The target is a DUF4174 domain-containing protein from Algoriphagus.

Target sequence: MVVLSSNPSLSLEDFRWKNRLLVIFGEEAIDKNLLETQLDEIQERKLIIMRFQNEELVFSTDTLDINVESFLKLKSRNPRADWVLIGLDGGVKSSGKSRDLDLLKTFKRIDSMPMRQSEMRKDRENS

Starting nanobody, numbered sequentially along its chain: EVQLVESGGGLVQPGGSLRLSCAASGFTFSNDVMSWVRQAPGKGLEWVATISAGSKSTDYVDSVKGRFTISRDNAKKSLYLQMNSLRAEDTAVYYCAKGSLPSRPSEYRGQGTLVTVSS

Modelled complex:
């Protein structure tokens, strides 16, 4: 009768004000071993990187139960993009083709955001 | 509670084959990306292969491409690694892992199964 507890699947909206997202729909351009070495930098920026292929999640820098429907809708709203970068407010902040995808450029773009700059000031004050 | 139990390891000569299995429980296996990672004696963890939840996408580290095949059976909550043309450098403890990256907490991988490739 009663289904034992399961983690609710997370939709795109569940990340608003929690995480920045790099959502990849095209060919993966970022090496998994590079991502491994940069996990602290990714986490410092509250960033989750996800890749979708064939209507399913194929890679994530976090272990999450994802409801793919909202991400497929995101893809349909951005049909020319191989990836989109989503800010904390849930808005698309940049997008591009697989050839333009680069982790360090992504960090630089995030670091230019006002909320990110505020986070960095707060971290320095608390340390 | 996530539980992953690997089996199928053993001693094999170079050029030989083994098939590793992993039994999963405690999570919705059919929703998750699954991986094999390995640890050679005295080395860190190395990602070996990844398979998407629906098996539509697979990926492998270059050193095993063409020799290893990752697969899964979602009805049996099982993950597999067919290893052919084994080499001495494939000697390692092999771990079944929930997720895409090798450095995840130990609660997201099993206890491992030892593969030794030696004459």
């Amino acid at each position: 009768m009663v289904v034992l507890s399961s983690n609710p699947s997370l939709s795109l909206e569940d990340f608003r004000w929690k995480n920045r997202l790099l959502v990849i729909f095209g060919e993966e351009a970022i090496d998994k071993n590079l991502l491994e070495t940069q996990l602290d930098e990714i986490q410092e920026r509250k960033l989750i990187i996800m890749r979708f292929q064939n209507e399913e999640l194929v890679f994530s820098t976090d272990t999450l139960d994802i409801n793919v429907e909202s991400f497929l809708k995101l893809k349909s709203r951005n049909p020319r993009a191989d990836w989109v970068l989503i800010g904390l407010d849930g808005g698309v902040k940049s997008s591009g083709k697989s050839r333009d995808l680069d982790l360090l450029k992504t960090f630089k773009r995030i670091d230019s955001m006002p909320m990110r700059q505020s986070e960095m000031r707060k971290d320095r004050e608390n340390s | 509670e996530v539980q992953l139990v690997e089996s199928g390891g053993g001693l094999v000569q170079p050029g030989g084959s083994l098939r590793l299995s992993c039994a999963a429980s405690g999570f919705t296996f059919s929703n998750d990306v699954m991986s094999w990672v390995r640890q050679a004696p005295g080395k860190g963890l190395e990602w070996v292969a990844t398979i998407s939840a629906g098996s539509k996408s697979t990926d492998y580290v270059d050193s095993v491409k063409g020799r290893f095949t990752i697969s899964r059976d979602n009805a049996k909550k099982s993950l597999y690694l067919q290893m052919n043309s084994l080499r001495a450098e494939d000697t390692a403890v092999y771990y079944c892992a929930k997720g895409s990256l090798p450095s995840r907490p130990s609660e997201y991988r099993g206890q491992g199964t030892l593969v030794t490739v030696s004459s």

All structures and effects on binding described here are computed predictions, not laboratory measurements.

## S57N

The binder's Ser57, in CDR2, rests against target Val58. Is S57N predicted to strengthen or weaken binding?

Neither; predicted binding stays about the same, and the starting design remains the reference. Asn57 adds hydrogen bonds to target Gln53, Asn54 and Glu56, so the contacts do not explain the lack of gain.

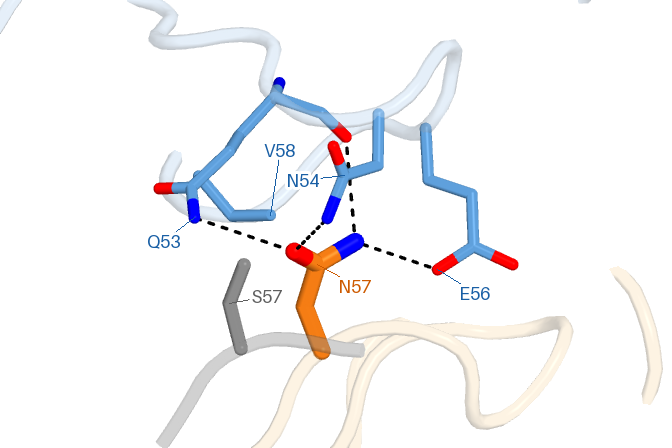
S57N beside target Gln53, Asn54, Glu56 and Val58, with the old side chain gray, the new one orange and target residues blue. Dashes in these pictures mark polar contacts in a single prediction; the text goes by what most predictions agree on, which may be fewer bonds.

## V33I

Val33, in CDR1, touches target Leu57 and Val58. Were the binder to carry V33I, how would it fare?

Likely better than the reference, which this mutant replaces. Ile33 keeps both contacts and also reaches target Phe59, so its extra carbon probably covers this hydrophobic strand more fully.

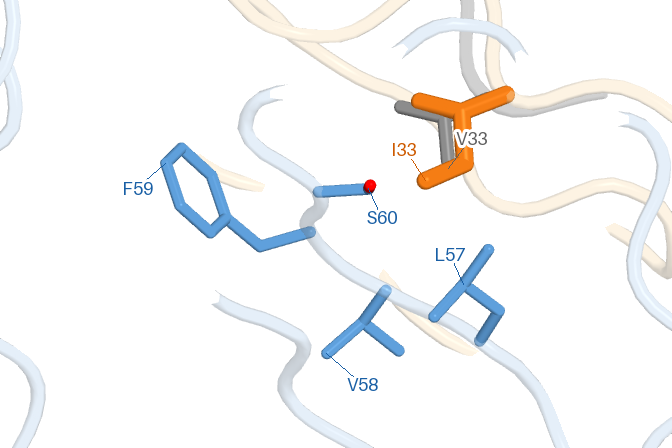
V33I beside target Leu57, Val58, Phe59 and Ser60.

## S100D

Ser100, in CDR3, lies against target Phe59 and hydrogen-bonds to the backbone of target Ser60. Would the S100D mutant bind better or worse?

Worse than the reference, by prediction. Asp100 keeps the same contacts, which leaves the cause unclear, though holding a charge beside an aromatic ring may be costly.

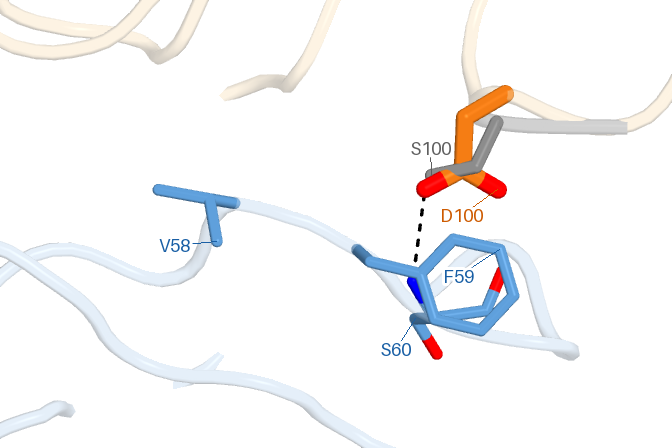
S100D beside target Val58, Phe59 and Ser60.

## D32S

Asp32, in CDR1, sits near another negative charge, target Asp65. What does D32S do to binding?

It strengthens predicted binding and is carried forward. Ser32 only grazes target Asp65, but binder Lys98 gains a salt bridge to that residue. Removing the repulsion probably lets this pair form.

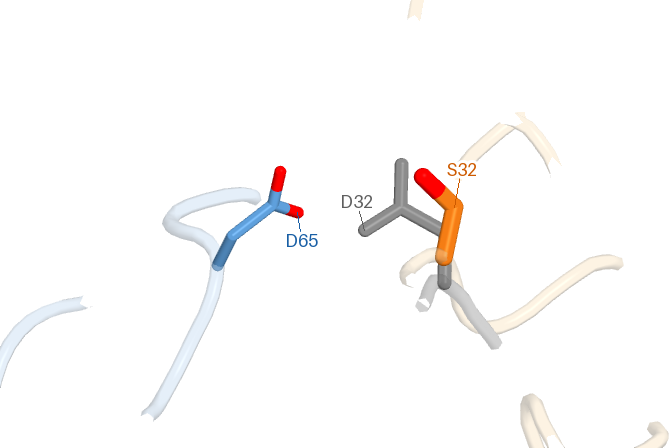
D32S beside target Asp65.

## L101K

Leu101, in CDR3, nestles among target Lys32, Glu36, Leu39, Phe59 and Thr61. Would ordering L101K give me a better binder?

No, a worse one is expected. Lys101 finds no stable contact, binder Trp47 loses target Lys32, and binder Pro102 and Ser103 lose contacts with target Glu36. A charged tip seems ill suited to this partly hydrophobic patch between helix and strand.

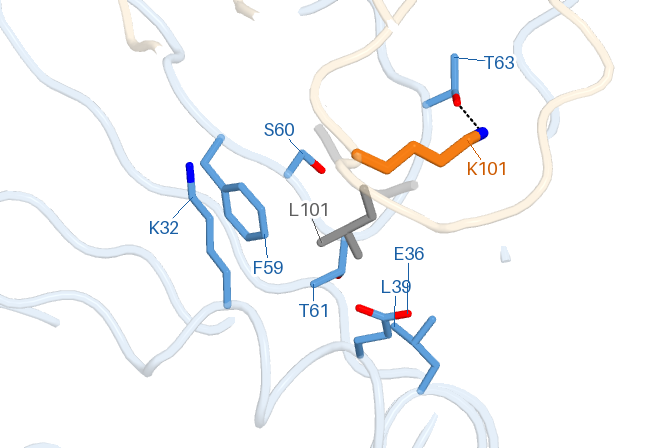
L101K among target Lys32, Glu36, Leu39, Phe59 and Thr61.

## S57L and K98Q

Binder Ser57 touches target Val58 and now hydrogen-bonds to target Asn54. Lys98, in CDR3, binds the target's Asp65 and Thr63 backbone. Are S57L and K98Q together predicted to strengthen or weaken binding?

They are predicted to weaken it greatly. The mutant cannot be placed reliably on the target, so its contacts are unknown. Losing the salt bridge may contribute, but neither mutation is tested alone.

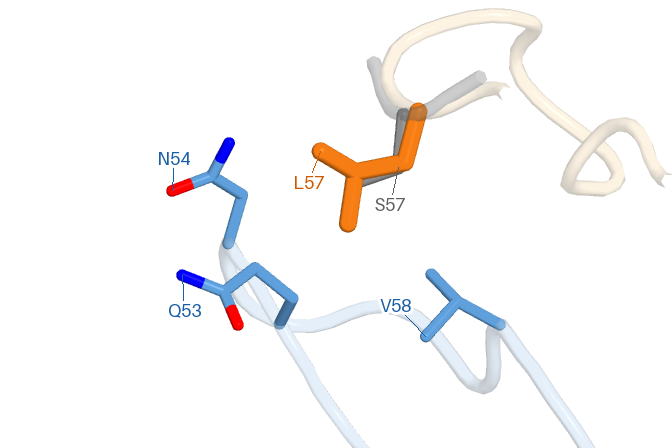
S57L with target Gln53, Asn54 and Val58.

## L101H and S103D

Binder Leu101 fills the patch between helix and strand, while binder Ser103 hydrogen-bonds to target Glu36 through backbone and side chain. How would a binder carrying L101H and S103D fare?

Likely worse than the reference. His101 retains only target Glu36 and Phe59, Asp103 just brushes target Leu39, and binder Pro102 loses target Glu36. Poorer hydrophobic packing, repulsion between the acids, or both could be responsible.

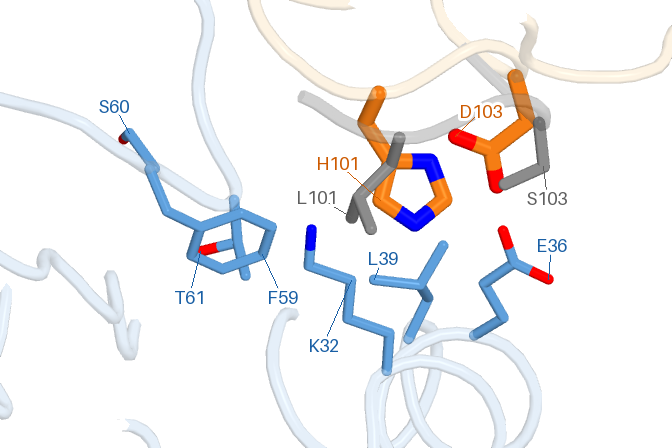
L101H and S103D near target Glu36, Leu39, Phe59 and Thr61.

## S103L

Binder Ser103 offers its hydroxyl and backbone to Glu36, on a target helix. Would the S103L mutant bind better or worse?

Neither; it is modelled as about the same, and the reference stands. Leu103 leans on target Glu36 without hydrogen bonds, binder Pro102 loses that residue, and binder Arg104 reaches target Leu39. The new packing may offset the losses.

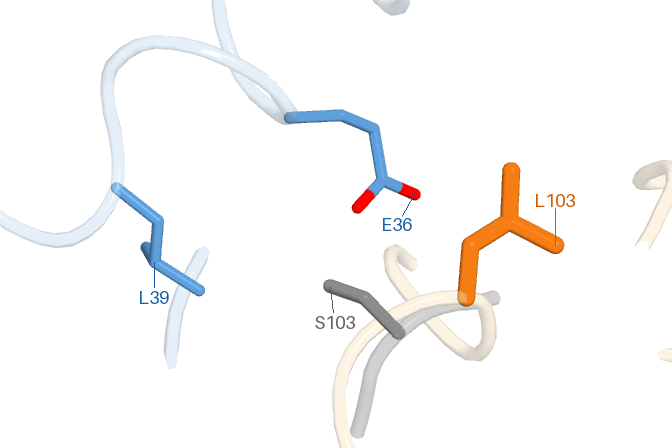
S103L beside target Glu36 and Leu39.

## K98M

Binder Lys98 forms a salt bridge with target Asp65 and a hydrogen bond to the backbone of target Thr63. What does K98M do to binding?

It weakens computed binding. Met98 hardly reaches target Thr63, and binder Tyr108 loses its contact there. Methionine is similar in size but uncharged, which suggests that lysine's charged tip is what matters.

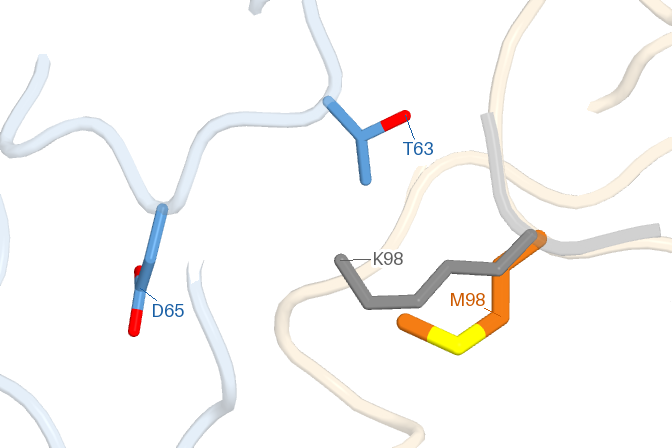
K98M beside target Thr63 and Asp65.

## I33F and S100T

Binder Ile33 covers target Leu57, Val58 and Phe59, and binder Ser100 meets the same strand at Phe59 and Ser60. Would ordering I33F with S100T give me a better binder?

No, the prediction is a far worse one. Phe33 additionally reaches target Ser60, while Thr100 touches target Lys32 but loses the hydrogen bond to the strand. Binder Ser57 and Ser103 also lose contacts. Extra bulk at either position may crowd the interface.

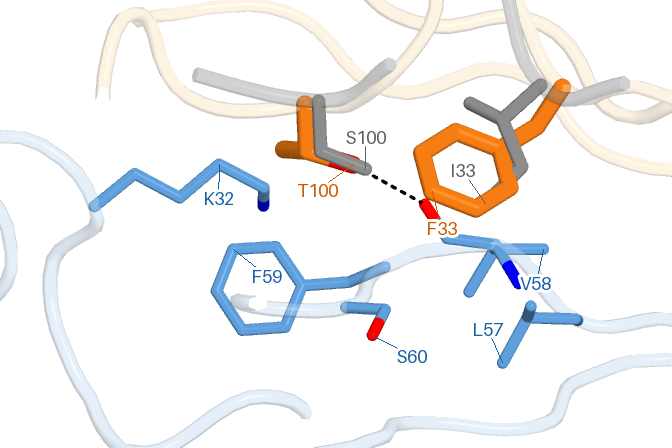
I33F and S100T with target Lys32 and Leu57 through Ser60.

## S57N and R104L

Binder Ser57 contacts target Asn54 and Val58, and Arg104, in CDR3, forms a salt bridge with target Asp62. Is S57N with R104L predicted to strengthen or weaken binding?

It is predicted to strengthen it greatly, and this mutant becomes the reference. Asn57 hydrogen-bonds to target Gln53, Asn54 and Glu56, and Leu104 lies against target Asp62 and Thr63, though binder Lys56 loses target Asn54. S57N alone changes little in the starting design, so the gain may come from leucine's packing or from the mutations acting together.

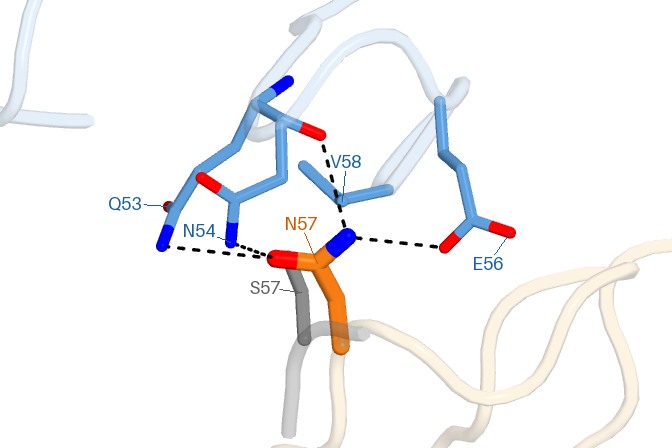
S57N beside target Gln53, Asn54, Glu56 and Val58.

## S32K and I33S

Binder Ser32 now hydrogen-bonds to target Asp65, and binder Ile33 covers the hydrophobic strand. Were the binder to carry S32K and I33S, how would it fare?

Likely far worse than the reference. No dependable bound arrangement emerges, so contacts cannot explain the result. Serine may leave the strand uncovered, or lysine may fit poorly despite the nearby acid.

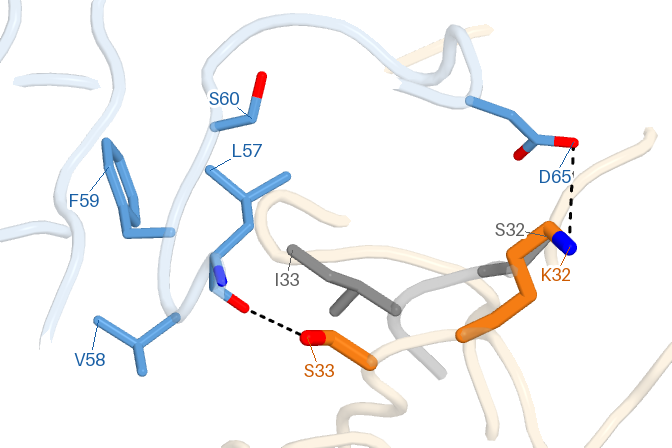
S32K and I33S with target Leu57 through Ser60 and Asp65.

## S52N

Ser52, in CDR2, sits against target Glu56 and hydrogen-bonds to it. Would the S52N mutant bind better or worse?

Far worse, according to the prediction. Asn52 keeps a hydrogen bond to target Glu56 but rests on target Val58 instead. Binder Lys56 lets go of target Glu56, and binder Asn31 of target Ser9. The larger side chain probably disturbs a closely fitted loop.

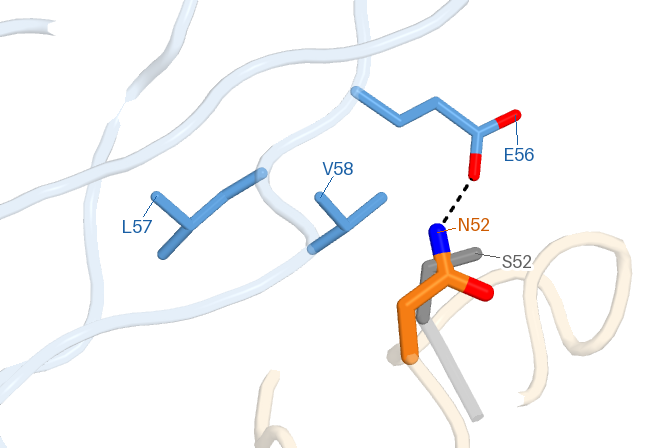
S52N beside target Glu56, Leu57 and Val58.

## N57F and L101K

Binder Asn57 hydrogen-bonds to target Gln53, Asn54 and Glu56, while binder Leu101 touches target Glu36, Phe59 and Thr61. What do N57F and L101K do to binding?

They sharply weaken predicted binding. Phe57 makes contact without hydrogen bonds, and Lys101 trades its packing for a salt bridge with target Glu36. The binder shifts, gaining contacts at target Thr61 and Asp65 but losing others at target Lys32 and Glu56. L101K is unfavorable alone and probably contributes.

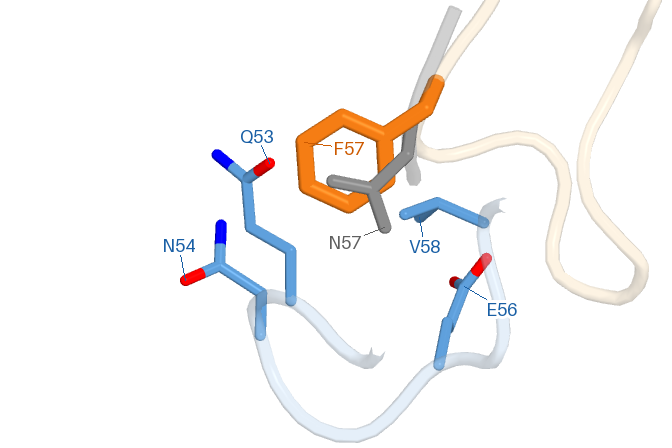
N57F beside target Gln53, Asn54, Glu56 and Val58.

## N57W and K98R

Binder Asn57 holds the polar patch around target Gln53, and binder Lys98 holds target Thr63 and Asp65. Would ordering N57W with K98R give me a better binder?

No, a worse one is predicted. Trp57 touches only target Val58, whereas Arg98 preserves lysine's bonds. Binder Lys56 gains a backbone hydrogen bond to target Asn54, but binder Asn31 and Leu104 lose contacts. The missing asparagine bonds are a plausible cause, although arginine's bulk may also matter.

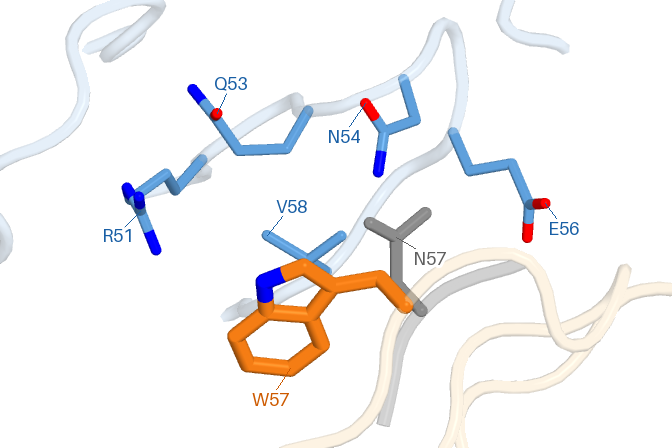
N57W near target Arg51, Gln53, Asn54, Glu56 and Val58.

## What does this target want from a binder?

The best design carries D32S, V33I, S57N and R104L, and is predicted to bind far better than the start.

Its sequence: EVQLVESGGGLVQPGGSLRLSCAASGFTFSNSIMSWVRQAPGKGLEWVATISAGSKNTDYVDSVKGRFTISRDNAKKSLYLQMNSLRAEDTAVYYCAKGSLPSLPSEYRGQGTLVTVSS

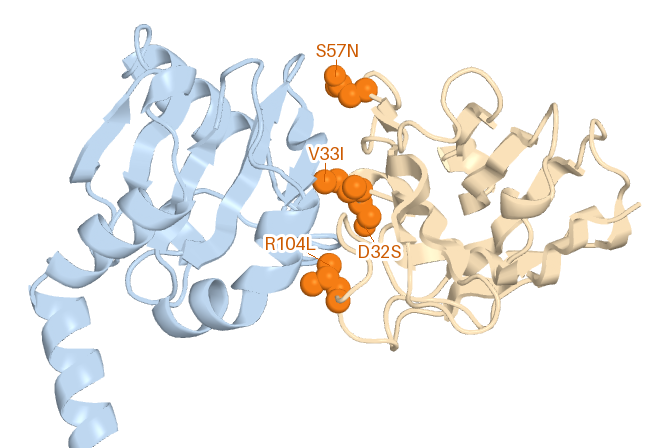
The final complex, with the target pale blue, the binder pale orange and the mutated side chains as orange spheres.

The predictions favor aliphatic side chains around the target's Leu57 to Phe59 strand, supplied by binder Ile33 and Leu101, with small serines at binder positions 52 and 100. Near target Asp65, they favor a positive Lys98 and a neutral Ser32 on the binder. Binder Asn57 and Leu104 are favored together, the first for hydrogen bonds and the second for packing, while position 103 accepts serine or leucine.

On the binder, the predictions disfavor aspartate at 32 or 100, lysine at 101, asparagine at 52 and loss of the charge at 98. Aromatic residues at 33 or 57 also fare poorly, though they are tested only alongside other mutations.